Side-chain replacements in a minibinder against a periplasmic divalent cation tolerance protein

The target was the periplasmic divalent cation tolerance protein from Alphaproteobacteria.

Target sequence: MTGLIEVEVTCPDEESARQIARAALDARLVACANILPGVESLFHWQGQIDSETEVLLRMKAPDARFDRLCTVIAAHHPYELPAITALPLAAIGPGVADWVATECQDANT

Starting binder sequence: SRQLLEEILQTAKGQRFRDIIRTLEGKVAAFRAAGDEENARLLARPLEGHRERFARYVAEELRKRQ

Modelled complex:
């Protein structure tokens, strides 16, 4: 186990994804964020399957930061219930663990 | 008219816009109540963006329903 996760959440637009990414980076909870536009999302809404174009936000973080990261994402997200999920990183390239640890140090310890 | 606007606001897309805007308004207010003006300011930008997109949606739907 690497102790690292890839956290994913869909957003209604790029500006919202960017603002959430900035909040998470400023809080030192993630090492980086990827913003992938052009996601077609299908979901149940008022008894129908509906669709929208969304933006996928992906962030690398230590797994220990997940609960705090969820709090920050939820506080800045335009949805009342954002779909926050995490995938464990089964393997990582050399230096990635040190890089994530360095970037995710609390500024106000 | 008022009835036409009410029809637009009750569409699925109209309801989603209203839910998003209401959610962001609440989160801006929560940050301001906590004295966190920096985060309140950061959320105000996407809030205004959704308000603008909502206004465009309403204008387009009004045009379709002439």
């Amino acid at each position: 186990m690497t102790g690292l996760i890839e956290v994913e959440v869909t957003c209604p637009d790029e500006e919202s994804a960017r603002q959430i990414a900035r909040a998470a980076l400023d809080a030192r909870l993630v090492a980086c964020a990827n913003i992938l536009p052009g996601v077609e999302s299908l979901f149940h809404w008022q008894g129908q399957i509906d669709s929208e174009t969304e933006v996928l936000l992906r962030m690398k973080a230590p797994d220990a930061r997940f609960d705090r990261l969820c709090t920050v994402i939820a506080a800045h997200h335009p949805y009342e219930l954002p779909a926050i999920t995490a995938l464990p990183l089964a393997a990582i390239g050399p230096g990635v663990a040190d890089w994530v640890a360095t970037e995710c140090q609390d500024a106000n310890t | 008219s008022r009835q036409l606007l009410e029809e637009i606001l009750q569409t699925a897309k109209g309801q989603r816009f209203r839910d998003i805007i209401r959610t962001l308004e609440g989160k801006v207010a929560a940050f301001r109540a906590a004295g966190d003006e920096e985060n309140a300011r950061l959320l105000a930008r996407p809030l205004e963006g959704h308000r603008e997109r909502f206004a465009r949606y309403v204008a387009e739907e009004l045009r379709k329903r002439q």

All structures and changes in binding described here were predicted computationally, and none was measured.

1. Following replacement of binder Lys27 to Leu, Arg45 to Glu and Pro46 to Val, predicted binding was greatly reduced relative to the starting design, which remained the parent (the best design so far). Lys27 had hydrogen-bonded to the target backbone at Ala74, His77 and Tyr79, which a leucine side chain cannot do. Arg45 had formed a salt bridge with target Glu15, and Pro46 had rested against target Gln19. The candidate could not be placed reliably on the target, so the cost of losing these contacts could only be inferred.

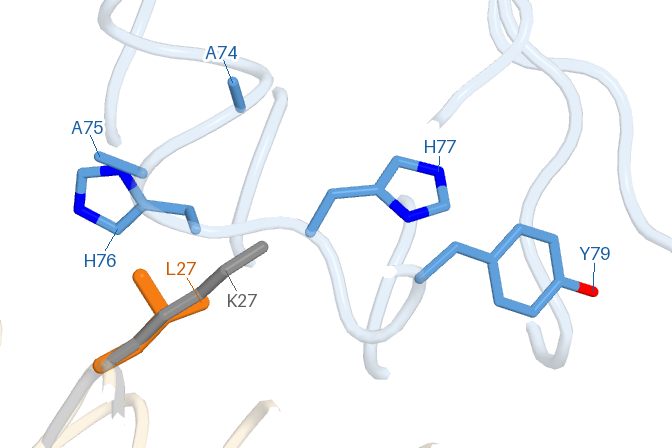
Binder Lys27 (gray) to Leu (orange), overlaid on the parent's pose, with target Ala74, His77 and Tyr79 in blue. Throughout, dashed lines are the polar contacts of just the one model drawn; a bond that most other predictions lack is treated as absent in the text.

2. This candidate carried Leu24 to Ile, Arg45 to Glu and Pro46 to Lys. Its modelled affinity worsened, and no dependable complex emerged. Binder Leu24 had lain against target Pro78, where a β-branched isoleucine may fit differently. Glutamate at binder position 45 would have relieved a like-charge approach to target Arg22, but would also have turned the attraction to target Glu15 into repulsion.

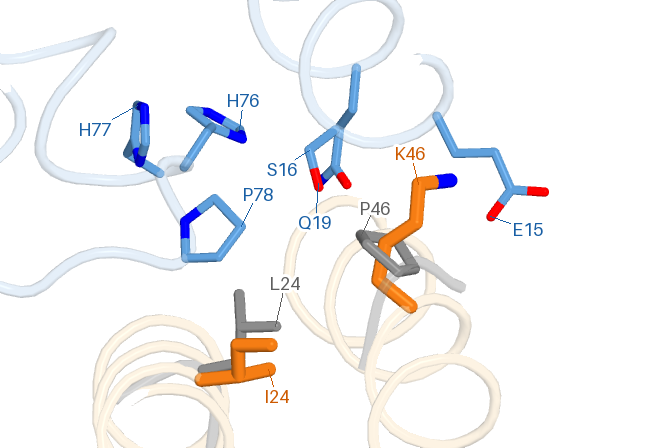
Binder Pro46 to Lys and Leu24 to Ile, with target Glu15, Gln19 and Pro78.

3. Together, Lys13 to Glu, Lys27 to Trp and Asn39 to Gln were computed to be strongly affinity-reducing. The binding mode was uncertain. Tryptophan probably could not reproduce the bonds from binder Lys27 to the target backbone, and the longer glutamine may have disturbed the hydrogen bond from Asn39 to target His76. Binder position 13, which had only grazed target Glu52, now shared its charge.

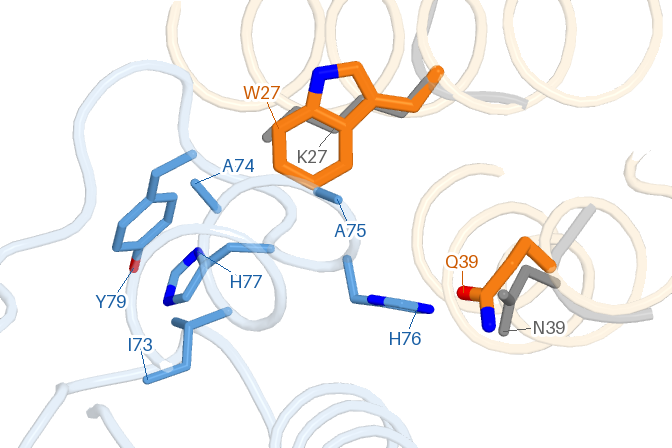
Binder Lys27 to Trp and Asn39 to Gln, overlaid on the parent's pose beside target Ala74, His76 and His77.

4. The variant with Ile20 to Arg, Arg45 to Glu and Arg53 to Ala was predicted to associate far less readily than the parent. It put a charge where binder Ile20 had packed against target Tyr79, and removed the arginines paired with target Glu15 and Asp13. Any of these changes could have contributed, and there was no trustworthy structure to distinguish them.

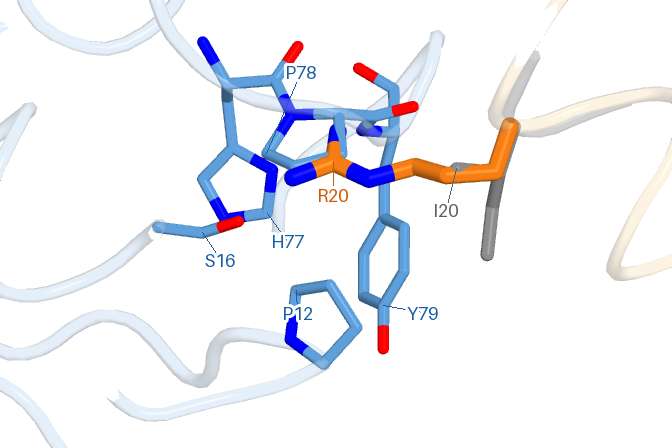
Binder Ile20 to Arg, overlaid on the parent's pose near target Pro12, Pro78 and Tyr79.

5. After Asn39 to Leu, Leu43 to Arg and Arg53 to Lys, predicted binding was reduced. Binder Asn39 had hydrogen-bonded to target His76, and Leu43 had packed against the same residue, so the replacements exchanged polar and nonpolar character around that ring. Lys53 kept the charge needed to pair with target Asp13, although with shorter reach. The new contacts could not be assigned with confidence.

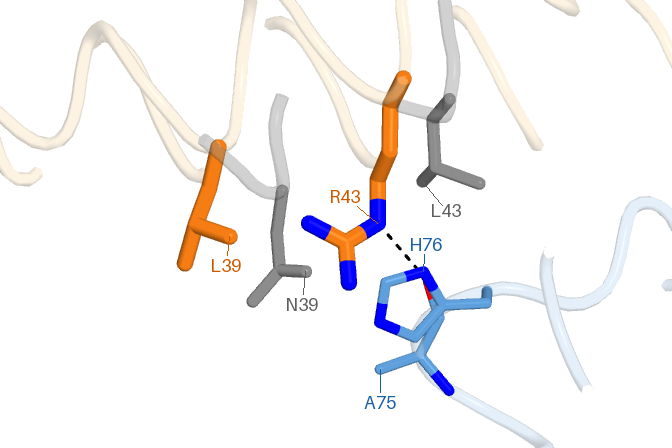
Binder Leu43 to Arg and Asn39 to Leu, with target Ala75 and His76.

6. Ile20 to Val, Asn39 to Met and His50 to Leu were introduced together. Computed affinity worsened sharply, and the binder's position was left unresolved. Valine offered less surface to target Tyr79, methionine was a poor hydrogen-bonding partner for target His76, and leucine replaced a ring that had touched target Pro12. Several modest losses may have accumulated.

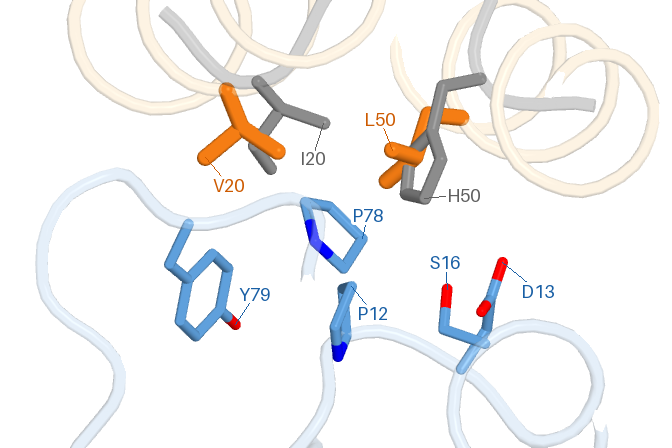
Binder Ile20 to Val and His50 to Leu, with target Pro12, Asp13 and Tyr79.

7. The combination of Lys13 to Arg, Arg16 to His and Lys27 to His was predicted to be strongly affinity-reducing. Binder Arg16 had formed salt bridges with target Asp50 and Glu52. Histidine, being shorter and mostly uncharged, probably sustained neither these nor the bonds from Lys27 to the target backbone, although no reliable geometry was available to confirm this.

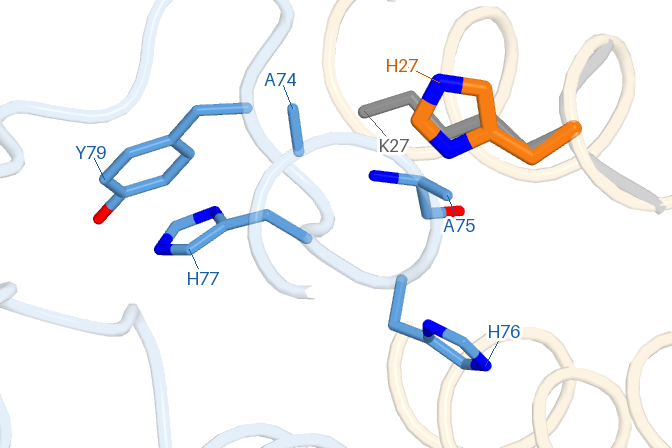
Binder Lys27 to His, overlaid on the parent's pose beside target Ala74, His77 and Tyr79.

8. A candidate bearing Arg16 to Tyr, Phe31 to Ser and Leu42 to Ser was expected to associate less readily than the parent. Its placement was ambiguous. Tyrosine lacked the charge to pair with target Asp50 and Glu52, and serine was probably too small to cover target Ala75 and His76 as Phe31 had. Binder Leu42 had made only marginal contact with target Gln19.

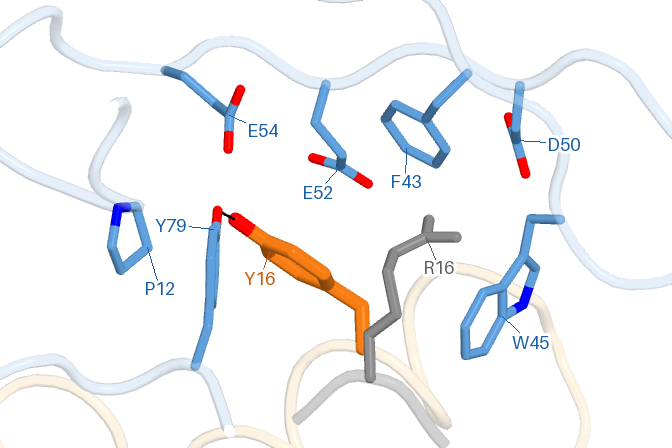
Binder Arg16 to Tyr, with target Phe43, Trp45, Asp50 and Glu52.

9. Following Leu43 to Lys, Pro46 to Leu and His50 to Gln, predicted binding was enhanced, and this candidate became the parent. In a shifted pose, binder Lys43 hydrogen-bonded to the target backbone at Ala74 and Ala75. Leu46 lay against target His76 and Pro78 rather than Gln19, and binder position 50 moved from target Pro12 to Pro78. Binder Lys13 gained a salt bridge with target Glu52, while Thr23 and Leu24 left target Pro78 and Lys27 lost its bond to target Ala74. Removing a helical proline may also have helped, but no replacement was tested alone.

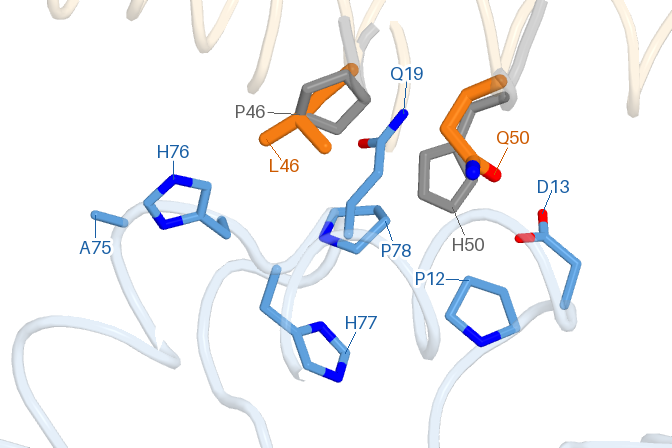
Binder Pro46 to Leu and His50 to Gln, with the earlier binder overlaid on the new pose near target Pro12, His76 and Pro78.

10. The new parent received Thr23 to Leu, Phe31 to Tyr and Gln50 to His. Modelled affinity worsened greatly, with no well-defined complex. Binder Thr23 had contacted target Glu80, a plausibly poor neighbor for leucine, and Gln50 had rested on target Pro78. Phe31 had no persistent target contact in this parent, so the contacts said little about the tyrosine.

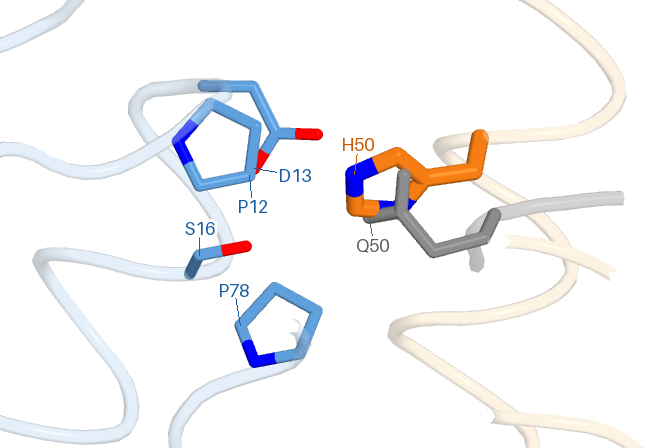
Binder Gln50 to His, with target Pro12, Asp13 and Pro78.

11. Ala12 to Met, Lys13 to Arg and Leu46 to Phe were jointly computed to be strongly affinity-reducing. Each enlarged a binder side chain already at the interface: Ala12 against target Trp45, Lys13 against target Glu52, and Leu46 against target His76 and Pro78. Crowding was a possible explanation, but the structure was too uncertain to show it.

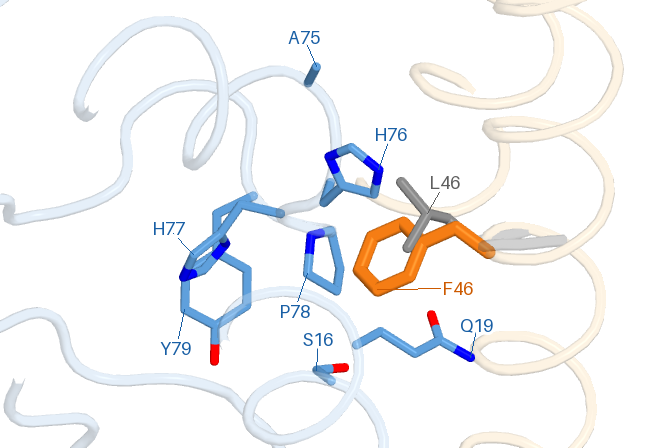
Binder Leu46 to Phe, overlaid on the parent's pose near target Gln19, His76 and Pro78.

12. The Arg16 to Met variant was predicted to associate more readily than the parent, and replaced it. Methionine kept the packing against target Phe43 but gave up contact with target Trp45 and the salt bridges to Asp50 and Glu52. The binder shifted again: Thr23 and Leu24 returned to target Pro78, and Lys27 regained the backbone of target Ala74, while Lys43 lost its bonds to the target backbone. The local losses did not explain the gain, which may have come from this repositioning.

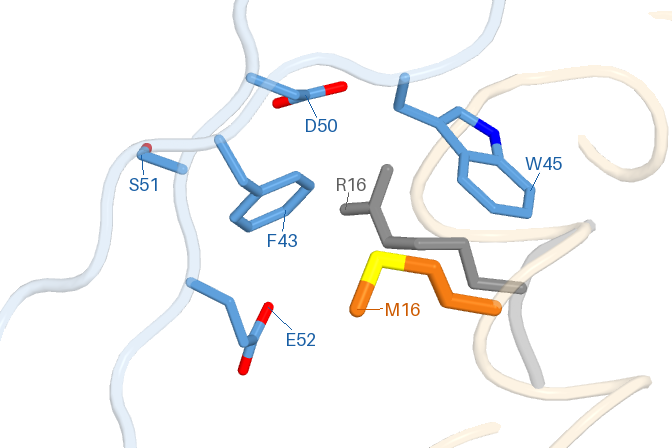
Binder Arg16 to Met, with target Phe43, Trp45, Asp50 and Glu52.

13. After replacement of binder Arg22 to Ala, Leu24 to Asp and Arg45 to Glu, predicted binding was greatly reduced. The arginines had formed salt bridges with target Glu80 and Glu15, respectively, and Leu24 had covered target Pro78. No convincing arrangement was found, perhaps because the binder had lost nonpolar packing while becoming more negative opposite an acidic surface.

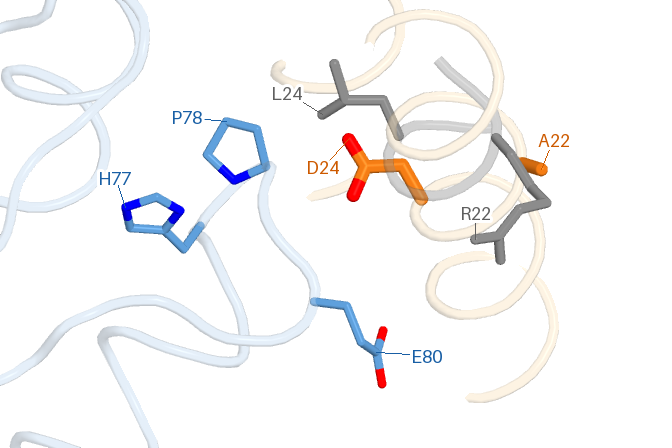
Binder Leu24 to Asp and Arg22 to Ala, with target His77, Pro78 and Glu80.

14. This candidate combined Ala12 to Pro, Met16 to Arg and Leu42 to Lys. Computed affinity improved, and all three replacements were carried forward. Binder Pro12 kept the alanine's contact with target Trp45, though not with Asp50. The restored Arg16 lay against target Phe43, Trp45 and Glu52 and again formed salt bridges with Asp50 and Glu52. Binder Lys42, like the leucine before it, touched target Gln19 and hydrogen-bonded to it through the binder backbone. Since methionine had earlier outperformed arginine, the preference at position 16 probably depended on the pose or the accompanying replacements.

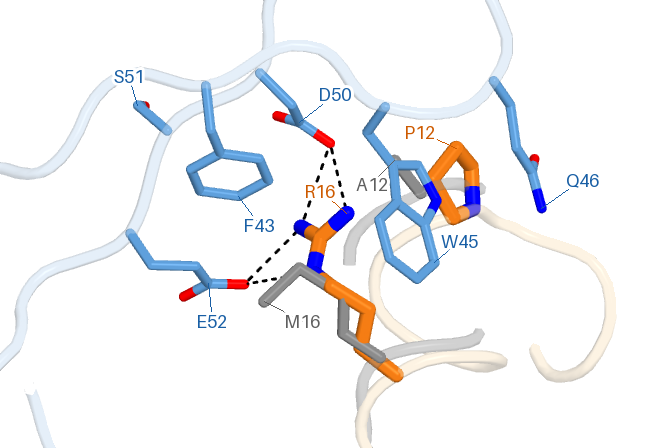
Binder Met16 to Arg and Ala12 to Pro, with target Phe43, Trp45, Asp50 and Glu52.

15. Arg16 to Leu, on its own, was predicted to be strongly affinity-reducing. No reliable binding mode remained. Leucine could not pair with target Asp50 and Glu52, but charge alone was an incomplete explanation, given the result with methionine in candidate 12. A long, flexible side chain may have reached target Phe43 more easily than branched leucine, or this parent may have relied more on the salt bridges.

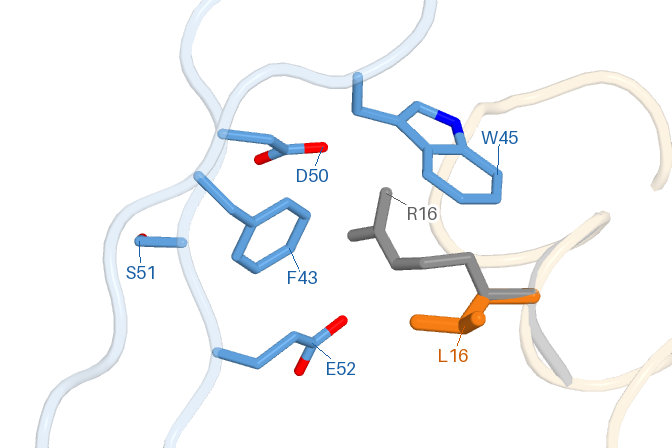
Binder Arg16 to Leu, overlaid on the parent's pose beside target Phe43, Trp45, Asp50 and Glu52.

16. The variant with Arg16 to Lys, Lys27 to Gly and Leu46 to Ala was expected to associate far less readily than the parent. Its contacts were indeterminate. Lys16 preserved the charge but lacked arginine's flat guanidinium group. Glycine removed the side chain bonded to the target backbone at Ala74 and His77, and alanine truncated Leu46, which in this parent lay against target Glu15, Ser16 and Gln19. The effects could not be separated.

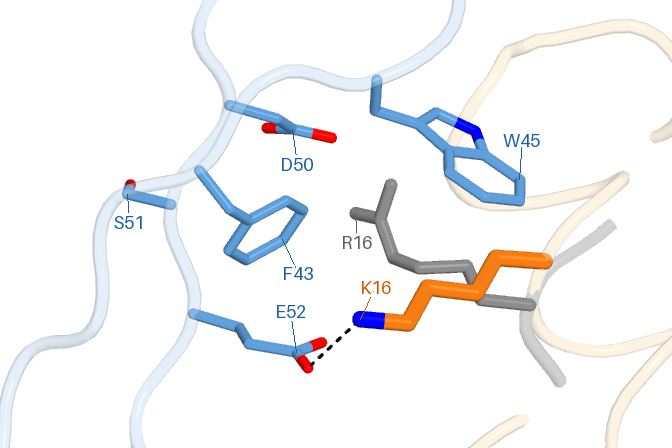
Binder Arg16 to Lys, with target Phe43, Trp45, Asp50 and Glu52.

17. Following Leu24 to Tyr, Arg45 to Asn and Gln50 to Tyr, modelled binding was greatly reduced. Binder Tyr24 still touched target Pro78, and added contact with target His77 and a hydrogen bond to the His76 backbone. Binder Tyr50 kept the glutamine's hydrogen bond to target Asp13 and added packing. However, Asn45 lost a faint contact with target Glu15, Lys13 lost its salt bridge with target Glu52, and Arg53 exchanged a bond to the target Pro12 backbone for a salt bridge with Asp13. These mixed changes did not account for so large a decline.

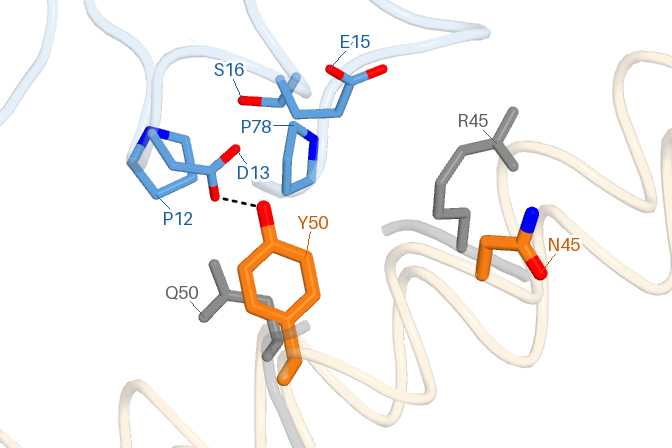
Binder Gln50 to Tyr and Arg45 to Asn, with target Asp13, Glu15 and Pro78.

18. Ile20 to Met was introduced alone. Predicted affinity was essentially maintained, and the parent was retained. Methionine preserved the contact with target Tyr79 and also reached target Pro12 and Pro78. The added packing may have been offset by the cost of ordering a more flexible side chain.

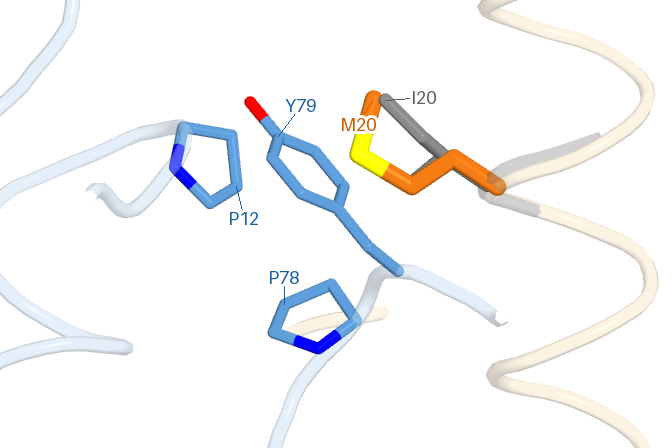
Binder Ile20 to Met, with target Pro12, Pro78 and Tyr79.

The best design overall was candidate 14, which had a confidently modelled interface and was predicted to bind far better than the starting design. It differed from the start by Ala12 to Pro, Leu42 to Lys, Leu43 to Lys, Pro46 to Leu and His50 to Gln.

Final binder sequence: SRQLLEEILQTPKGQRFRDIIRTLEGKVAAFRAAGDEENARKKARLLEGQRERFARYVAEELRKRQ

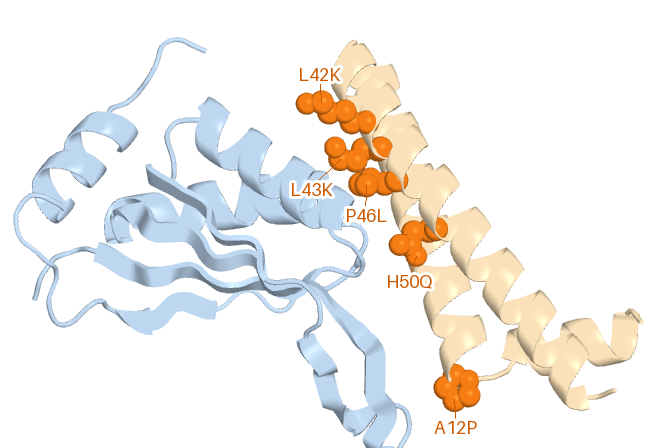
The final complex, with the target in pale blue, the binder in pale orange and side chains that differ from the start as orange spheres.

The predictions favored long, positively charged side chains flanking a compact nonpolar patch. On the binder's second helix, Arg16 lay against target Phe43 and Trp45 while pairing with Asp50 and Glu52, supported by binder Pro12 and Lys13. Methionine at position 16 was preferred in an earlier parent, whereas leucine was strongly disfavored in the final one. Target Pro78 and Tyr79 were covered by binder Thr23, Leu24 and position 20, where isoleucine and methionine served about equally. Binder Lys27 bonded to the target backbone, and every candidate lacking it fared far worse, although each carried other replacements.

On the third helix, the favored combination placed Lys42, Lys43 and Leu46 around target Gln19, with Lys43 also bonding to target His76. Binder Gln50 and Arg53 supplied hydrogen bonds to target Asp13 and the target Pro12 backbone, respectively. On the evidence of combined replacements, the predictions argued against acidic residues at binder positions 13, 24 and 45, and against new aromatic bulk at the interface, even where it added contacts.